# Reshaping a minibinder for a proteasome assembly chaperone

The binder covers a largely hydrophobic surface of strands and neighbouring loops on a proteasome assembly chaperone 4-like protein from Schistocerca. Every structure and outcome here is computed, and none rests on a binding measurement.

Target sequence: MTSSVQTVTEVEPSVELLSFQEVLCEKLIIYQVLRLQDSIFIWIGSSENPAMEDLSLAIQTQYSDKPMETRILGVGNEDNSTTLANHIARKINQPAYVSMNVPFDRLLFPAIEKRLFEEIKQCPKKFNL

Starting binder, 92 residues: RRRRRREEEEEEEEEEDPEEFRKKLEKLLKQLRKALEENPEASFLLAQIDEAGEKLMERAANGEFDEELRDHVLKLIEKLLDALLKELEEEE

Predicted structure:
Amino acid sequence: MTSSVQTVTEVEPSVELLSFQEVLCEKLIIYQVLRLQDSIFIWIGSSENPAMEDLSLAIQTQYSDKPMETRILGVGNEDNSTTLANHIARKINQPAYVSMNVPFDRLLFPAIEKRLFEEIKQCPKKFNL
Amino acid sequence: RRRRRREEEEEEEEEEDPEEFRKKLEKLLKQLRKALEENPEASFLLAQIDEAGEKLMERAANGEFDEELRDHVLKLIEKLLDALLKELEEEE
């Protein structure tokens, strides 16, 4: 009994995944950004601990200057993913799913955010802009 | 503004069954994993999404999702799938 149903040959070009990294405060920080339909998904972490322990959604609406925020994954008192998602959603005026997987650091977090905003400015189309 | 919530209340709303949510979530996560495995550039992200999926399934089993959050979770997974499959199709 022979089944010849297979689509072997089609290896397409890369997924439209924006991947970049930067050494910030002596840590290698990795960004992975996916364009979604009318929204953006951003993972931030390190190669040493590739995890997704937190995930937050923020949605900018035309009725409020503050985005609506929802925590999808994560516990505890640190809400770095939510804070960054809020800022991103306001910046791009789109829903933003953000997973931030580095320990909070008063100097590191602003640096992470600044670098991300620089990328948005340089490559707006990768952020649905 | 969107008033879809009122229209849902007029129609027979079906989002209430946690078992149905878990089954749908599990099915979508399996599809997502398969799509990620077929994209070599996404291999790093595959581990993160797989771990997140396990956590999402655990929370679903524990009844930790209300109606609104269930909808957000499903939409996220569907959007991720669409993005991955769309990139494979991108042509002329």

Helices 3 and 4 of the binder form the interface. Each step makes replacements in the reference, the best design so far. Replacements made together share their outcome.

## L56Y + L76M + L88M

What happens when these three binder leucines change? Predicted binding is far weaker, and the reference stands. L56 in helix 3 rests on target L73, while L76 in helix 4 meets target F41 and Y97; L88 has no lasting partner. The variant cannot be placed reliably, so disrupted hydrophobic packing is only a possible cause.

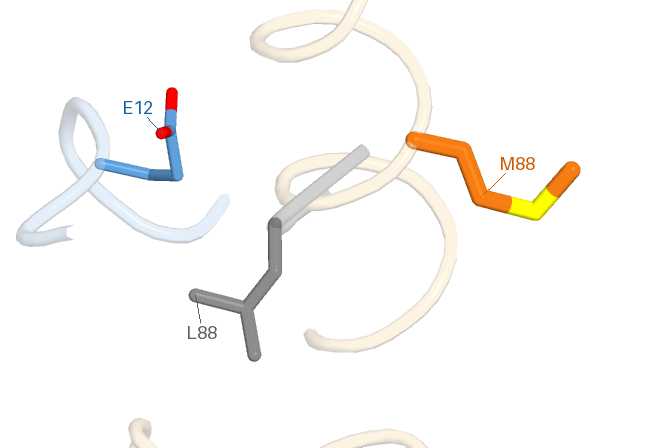
L88M is overlaid on the earlier pose near target E12, with the old side chain gray, the new orange and the target blue. Only one of the repeated predictions is pictured each time, with dashes for its possible hydrogen bonds; a bond that most other predictions lack is treated as absent in the text.

## F44I + A52L + L69Q

How does the binder respond to F44I + A52L in helix 3 and L69Q in helix 4? The result is a predicted gain, and this becomes the reference. I44 gives up phenylalanine's packing around target I30, W43 and P50, only grazing the surface. L52 offers target M52 a larger hydrophobic partner. Q69 trades packing on target I72 for a hydrogen bond to the R71 backbone. Either of these last changes may outweigh the lost aromatic contact.

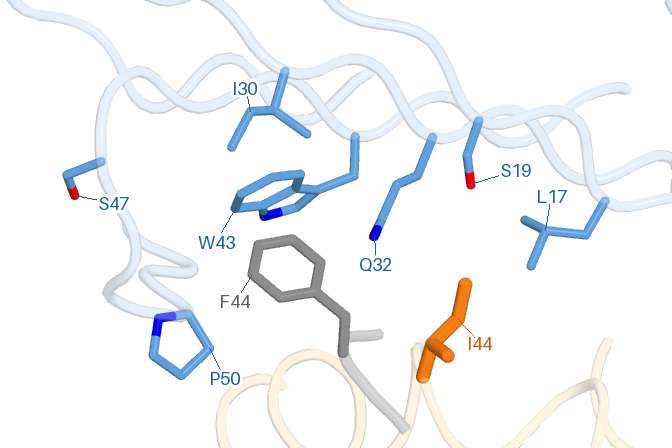
F44I is shown among target I30, Q32, W43 and P50.

## L52R + L56Y + H72Y

What do an arginine and two tyrosines bring? They bring a large predicted loss, with no dependable pose. In the reference, binder L52 meets target M52, L56 meets target L73, and H72 in helix 4 meets target L57 and T70. Charge or extra bulk may suit these mostly nonpolar partners poorly.

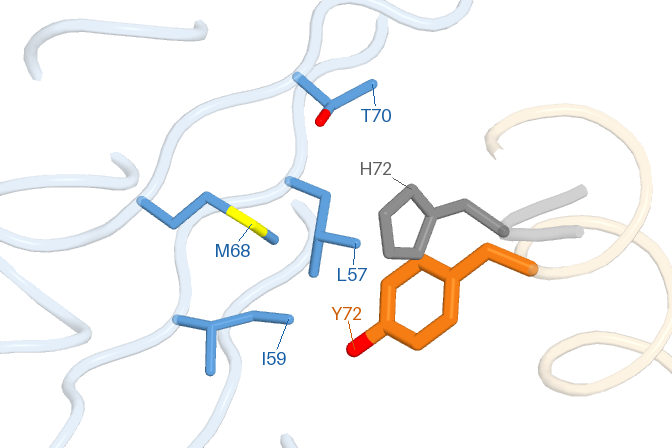
H72Y is overlaid on the earlier pose beside target L57, M68 and T70.

## L45R + E87Y

How do arginine in helix 3 and tyrosine in helix 4 fare? Predicted binding is about the same, so the reference stays. R45 keeps leucine's contact with target L17 but loses Q32 and L34. Y87 keeps target V15 but loses glutamate's packing and backbone hydrogen bond at S14. New contacts from binder E51 to target A51 and M52 may compensate.

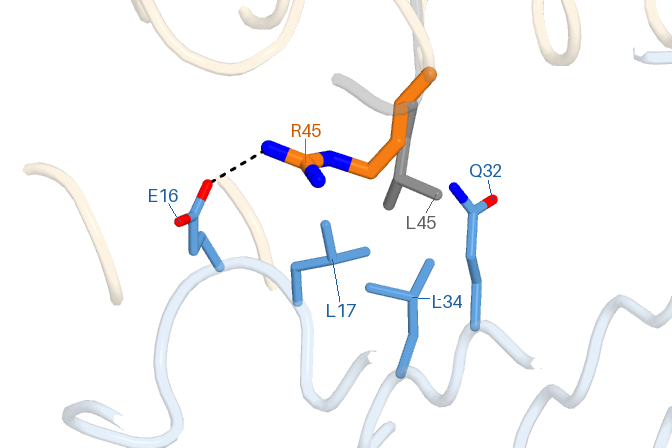
L45R is shown near target L17, Q32 and L34.

## L45I + E87A

What about isoleucine and alanine at those positions? Predicted binding is stronger, and both are carried forward. I45 leaves target L17, retains Q32 and L34, and reaches F41 and W43, while its backbone hydrogen-bonds to Q32. A87 still packs against target S14 and V15 without glutamate's hydrogen bond. Binder L52 also reaches target L55. Better hydrophobic seating of helix 3 is a plausible explanation, though neither replacement is tested alone.

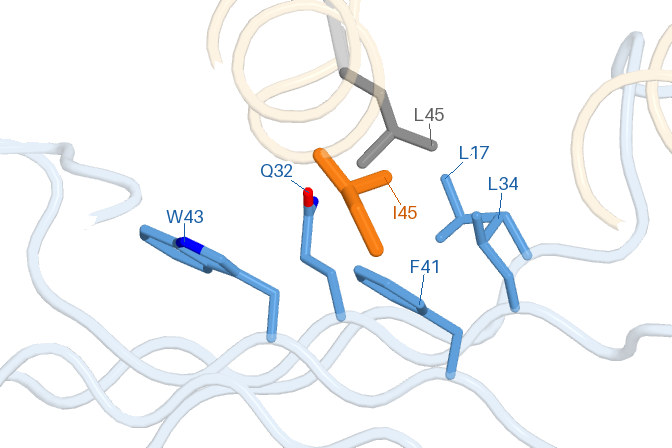
L45I is shown with target Q32, L34, F41 and W43.

## E68R + L80A + A83T

What follows from these replacements along helix 4? A large predicted loss follows. R68, like the glutamate, only brushes the target around M68. A80 scarcely reaches target L36, which leucine packs against, and T83 picks up target E16. Binder K79 loses its hydrogen bond to target S39, and binder L52 leaves target L55. Shortening position 80 may loosen the fit.

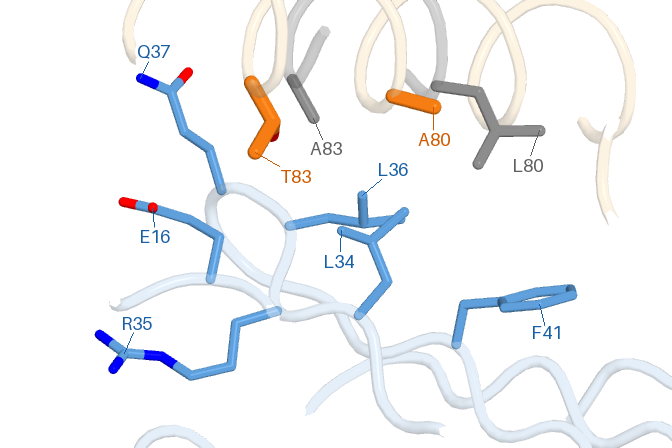
L80A + A83T is shown near target E16, L34 and L36.

## L28Y + A42F + E92Q

Does changing helix 2 and two loop positions matter? Predicted binding is essentially unchanged, and the reference stays. Binder positions 28 and 92 have no lasting target contact before or after. F42 adds packing on target L17 and L34, but binder L52 loses target L55 and A87 loses target S14, perhaps cancelling the benefit.

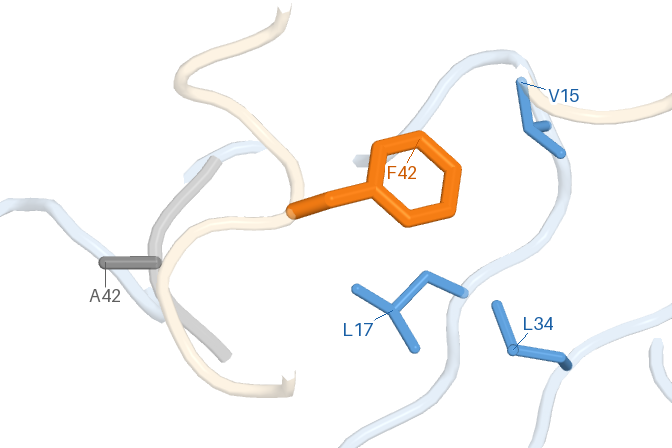
A42F is shown by target V15, L17 and L34, with the old binder overlaid on the new pose.

## P40N + R59V + F65I

How do two loop replacements and a valine in helix 3 fare? Predicted binding is much weaker. Position 40 remains without a steady partner, and position 65 still grazes target I72. V59 packs on target L73, which arginine only brushes. Meanwhile, binder L52 loses target L55 and L73, and binder K55 loses its hydrogen bond to the target M52 backbone. Peripheral changes may thus unsettle central contacts.

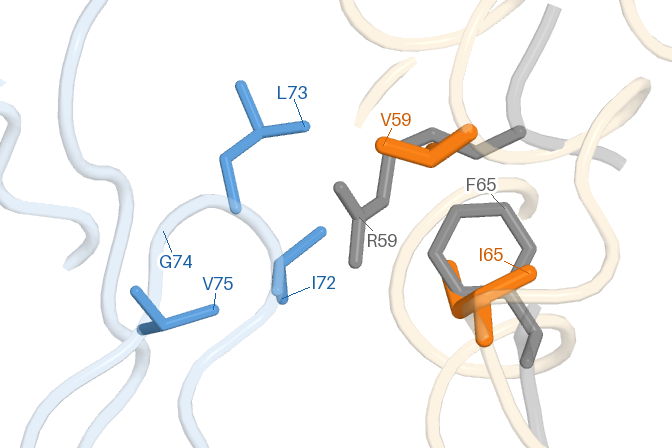
R59V + F65I is shown beside target I72 and L73.

## Q48F + K79E + L88I

What is the effect of Q48F in helix 3 with K79E + L88I in helix 4? It is a predicted loss. F48 packs on target F41, W43 and M52 but cannot make glutamine's hydrogen bonds to the target A51 and M52 backbone. E79 keeps lysine's contacts with target L36 and S39, loses Y97, and sits near the similarly charged D38. Position 88 still has no steady contact. Lost hydrogen bonds and charge repulsion could both contribute.

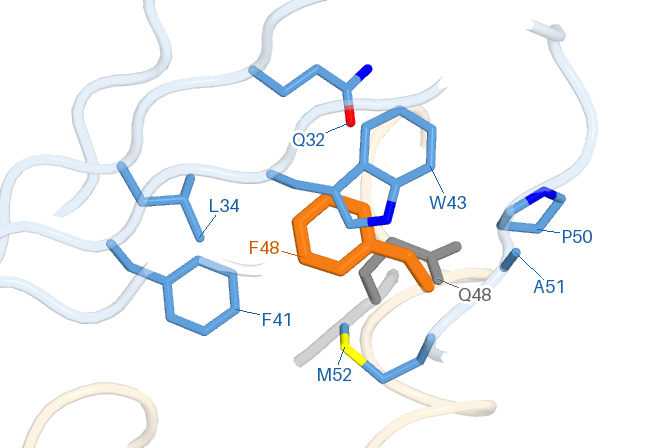
Q48F is shown among target F41, W43, A51 and M52.

## R59Q + K79I

What happens without these two positive charges on the binder? Predicted binding is far weaker, and no reliable pose emerges. R59 only skims target I72 and L73, whereas K79 packs on target L36 and Y97 and hydrogen-bonds to S39. Isoleucine cannot supply that bond, which may account for part of the loss.

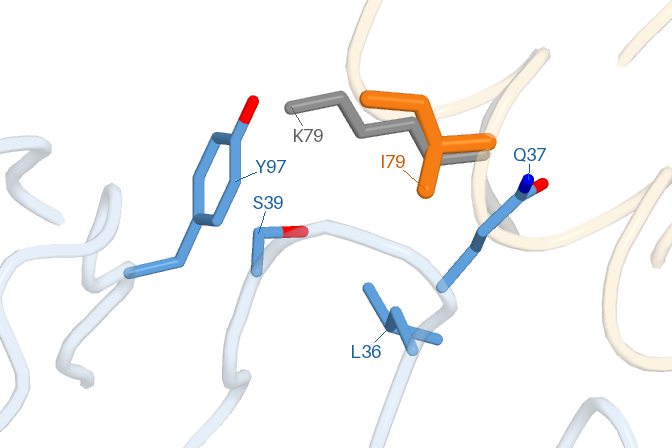
K79I is shown with target L36, S39 and Y97.

## N39L + L52S + V73D

How does the binder take this exchange of polar and nonpolar side chains? The predicted loss is large, and the pose is uncertain. In the reference, loop residue N39 hydrogen-bonds to target S14, and V73 in helix 4 grazes target I72. Binder L52 nestles among target F41, M52, L55 and L73, a hydrophobic patch that small, polar serine would probably fill poorly.

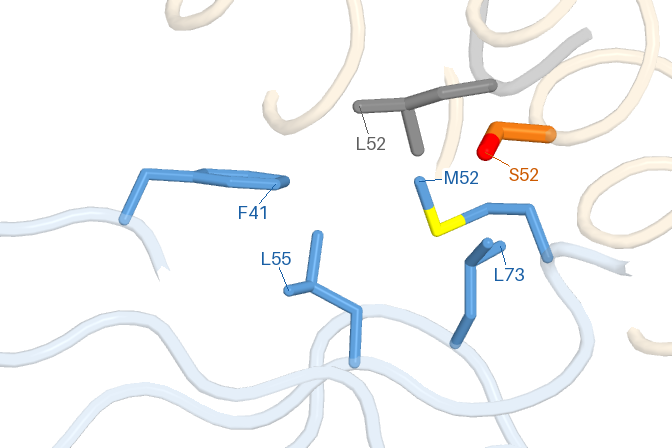
L52S is overlaid on the earlier pose among target F41, M52, L55 and L73.

## V73Y + L80F

What do these aromatic rings in helix 4 do? They make predicted binding much weaker, leaving no trustworthy pose. Binder V73 sits at the margin of target I72, and L80 against target L36. Either ring might crowd the interface or the binder's own core.

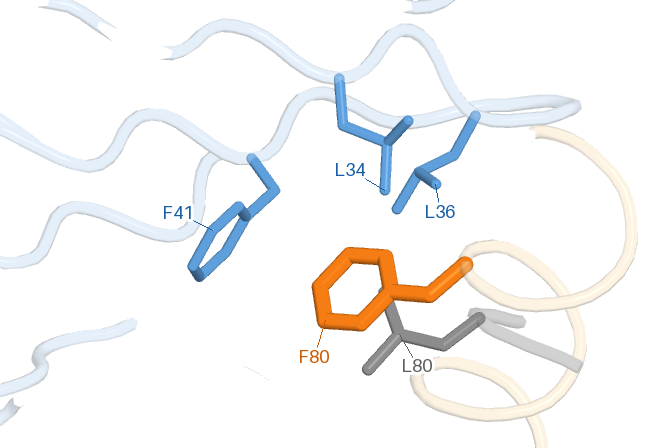
L80F is shown near target L34, L36 and F41.

## N39L + L80I

How does N39L fare when paired with isoleucine at 80? Predicted binding holds level, and the reference stays. L39 exchanges the hydrogen bond to target S14 for packing on V15. I80, the same size as leucine, keeps target L36 and adds L34. This tolerance suggests that the loss with N39L + L52S + V73D owes more to the latter two replacements.

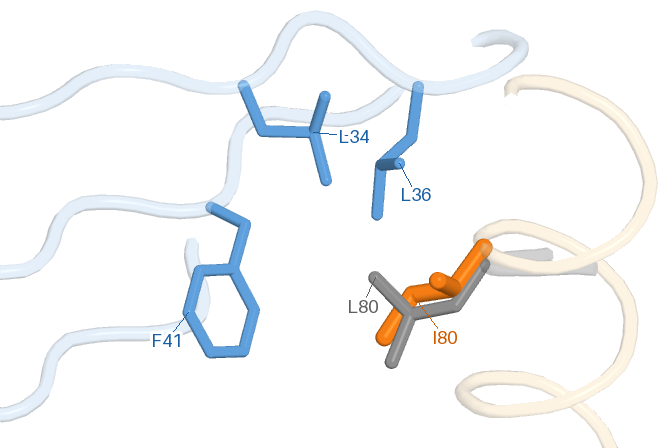
L80I is shown near target L34, L36 and F41.

## F65E + L76K

What comes of placing charges in a binder loop and helix 4? A large predicted loss results, without a convincing pose. F65 only grazes target I72, but L76 packs on target F41 and Y97. Burying lysine against those rings could be costly, and removing F65 might disturb the binder itself.

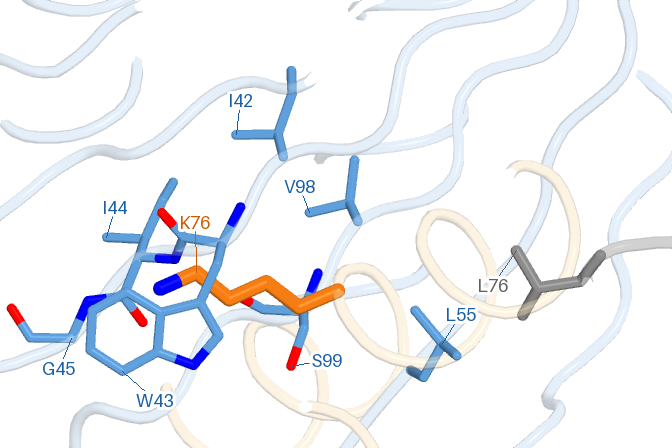
L76K is overlaid on the earlier pose, with target W43, L55 and V98 drawn.

## E51L + F65V

How do leucine in helix 3 and valine in the loop compare? Predicted binding is far weaker, and the variant has no reliable placement. E51L removes a like charge near target E53, and F65 has little target contact to lose, so the contacts do not explain this. Every variant replacing F65 shows a large predicted loss, suggesting a structural role, although other replacements always accompany it.

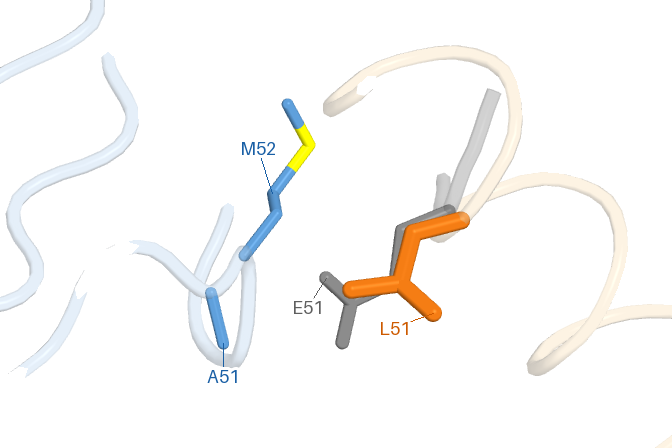
E51L is shown beside target A51 and M52.

## K79F + D82S + E90Q

What do these replacements in helix 4 yield? They yield a predicted loss. F79 packs on target L36 and Q37 but gives up lysine's Y97 contact and S39 hydrogen bond. S82 loses a faint contact with target Q37, and position 90 shifts from grazing target V11 and E12 to grazing S14. Lysine's combination of a long nonpolar stem and a polar tip seems to suit this site.

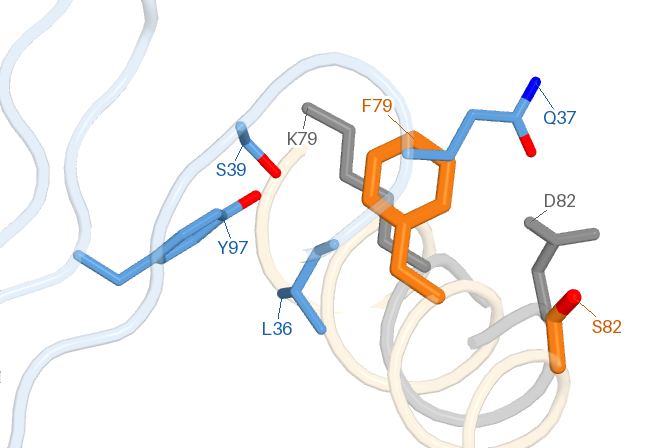
K79F + D82S is shown near target L36, Q37, S39 and Y97.

## What this target wants

The best design overall carries F44I + L45I + A52L + L69Q + E87A, and its predicted binding is stronger than the start's.

Final binder: RRRRRREEEEEEEEEEDPEEFRKKLEKLLKQLRKALEENPEASIILAQIDELGEKLMERAANGEFDEEQRDHVLKLIEKLLDALLKALEEEE

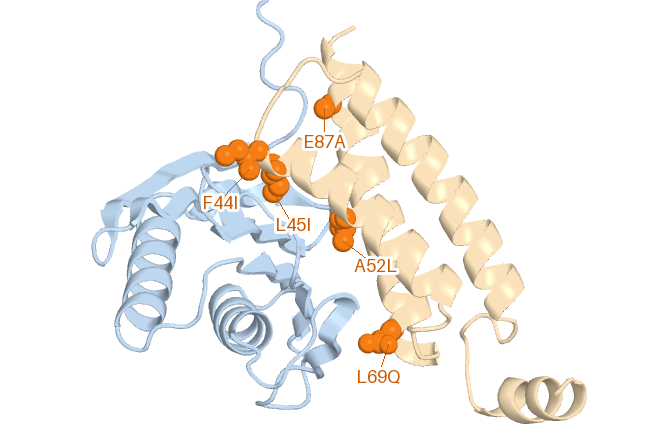
The final complex shows the target in pale blue, the binder in pale orange and the changed side chains as orange spheres.

The predictions favor medium-sized aliphatic side chains on the target's strands. In helix 3, I44 and I45 cover target I30, L34, F41 and W43, while L52 and L56 cover the patch around target M52 and L73. In helix 4, L76 meets target F41 and Y97, leucine or isoleucine at 80 meets target L36, and L84 and A87 meet target V15.

Polar side chains appear best placed where they have partners: binder Q48 and K55 at the target's A51–E53 loop, Q69 at the target R71 backbone, and K79 at target S39.

The predictions argue against polar or charged residues at binder positions 52 and 76, tyrosine at 56, alanine or phenylalanine at 80, and replacing Q48, F65 or K79. Each warning comes from combined replacements, so individual blame remains an inference.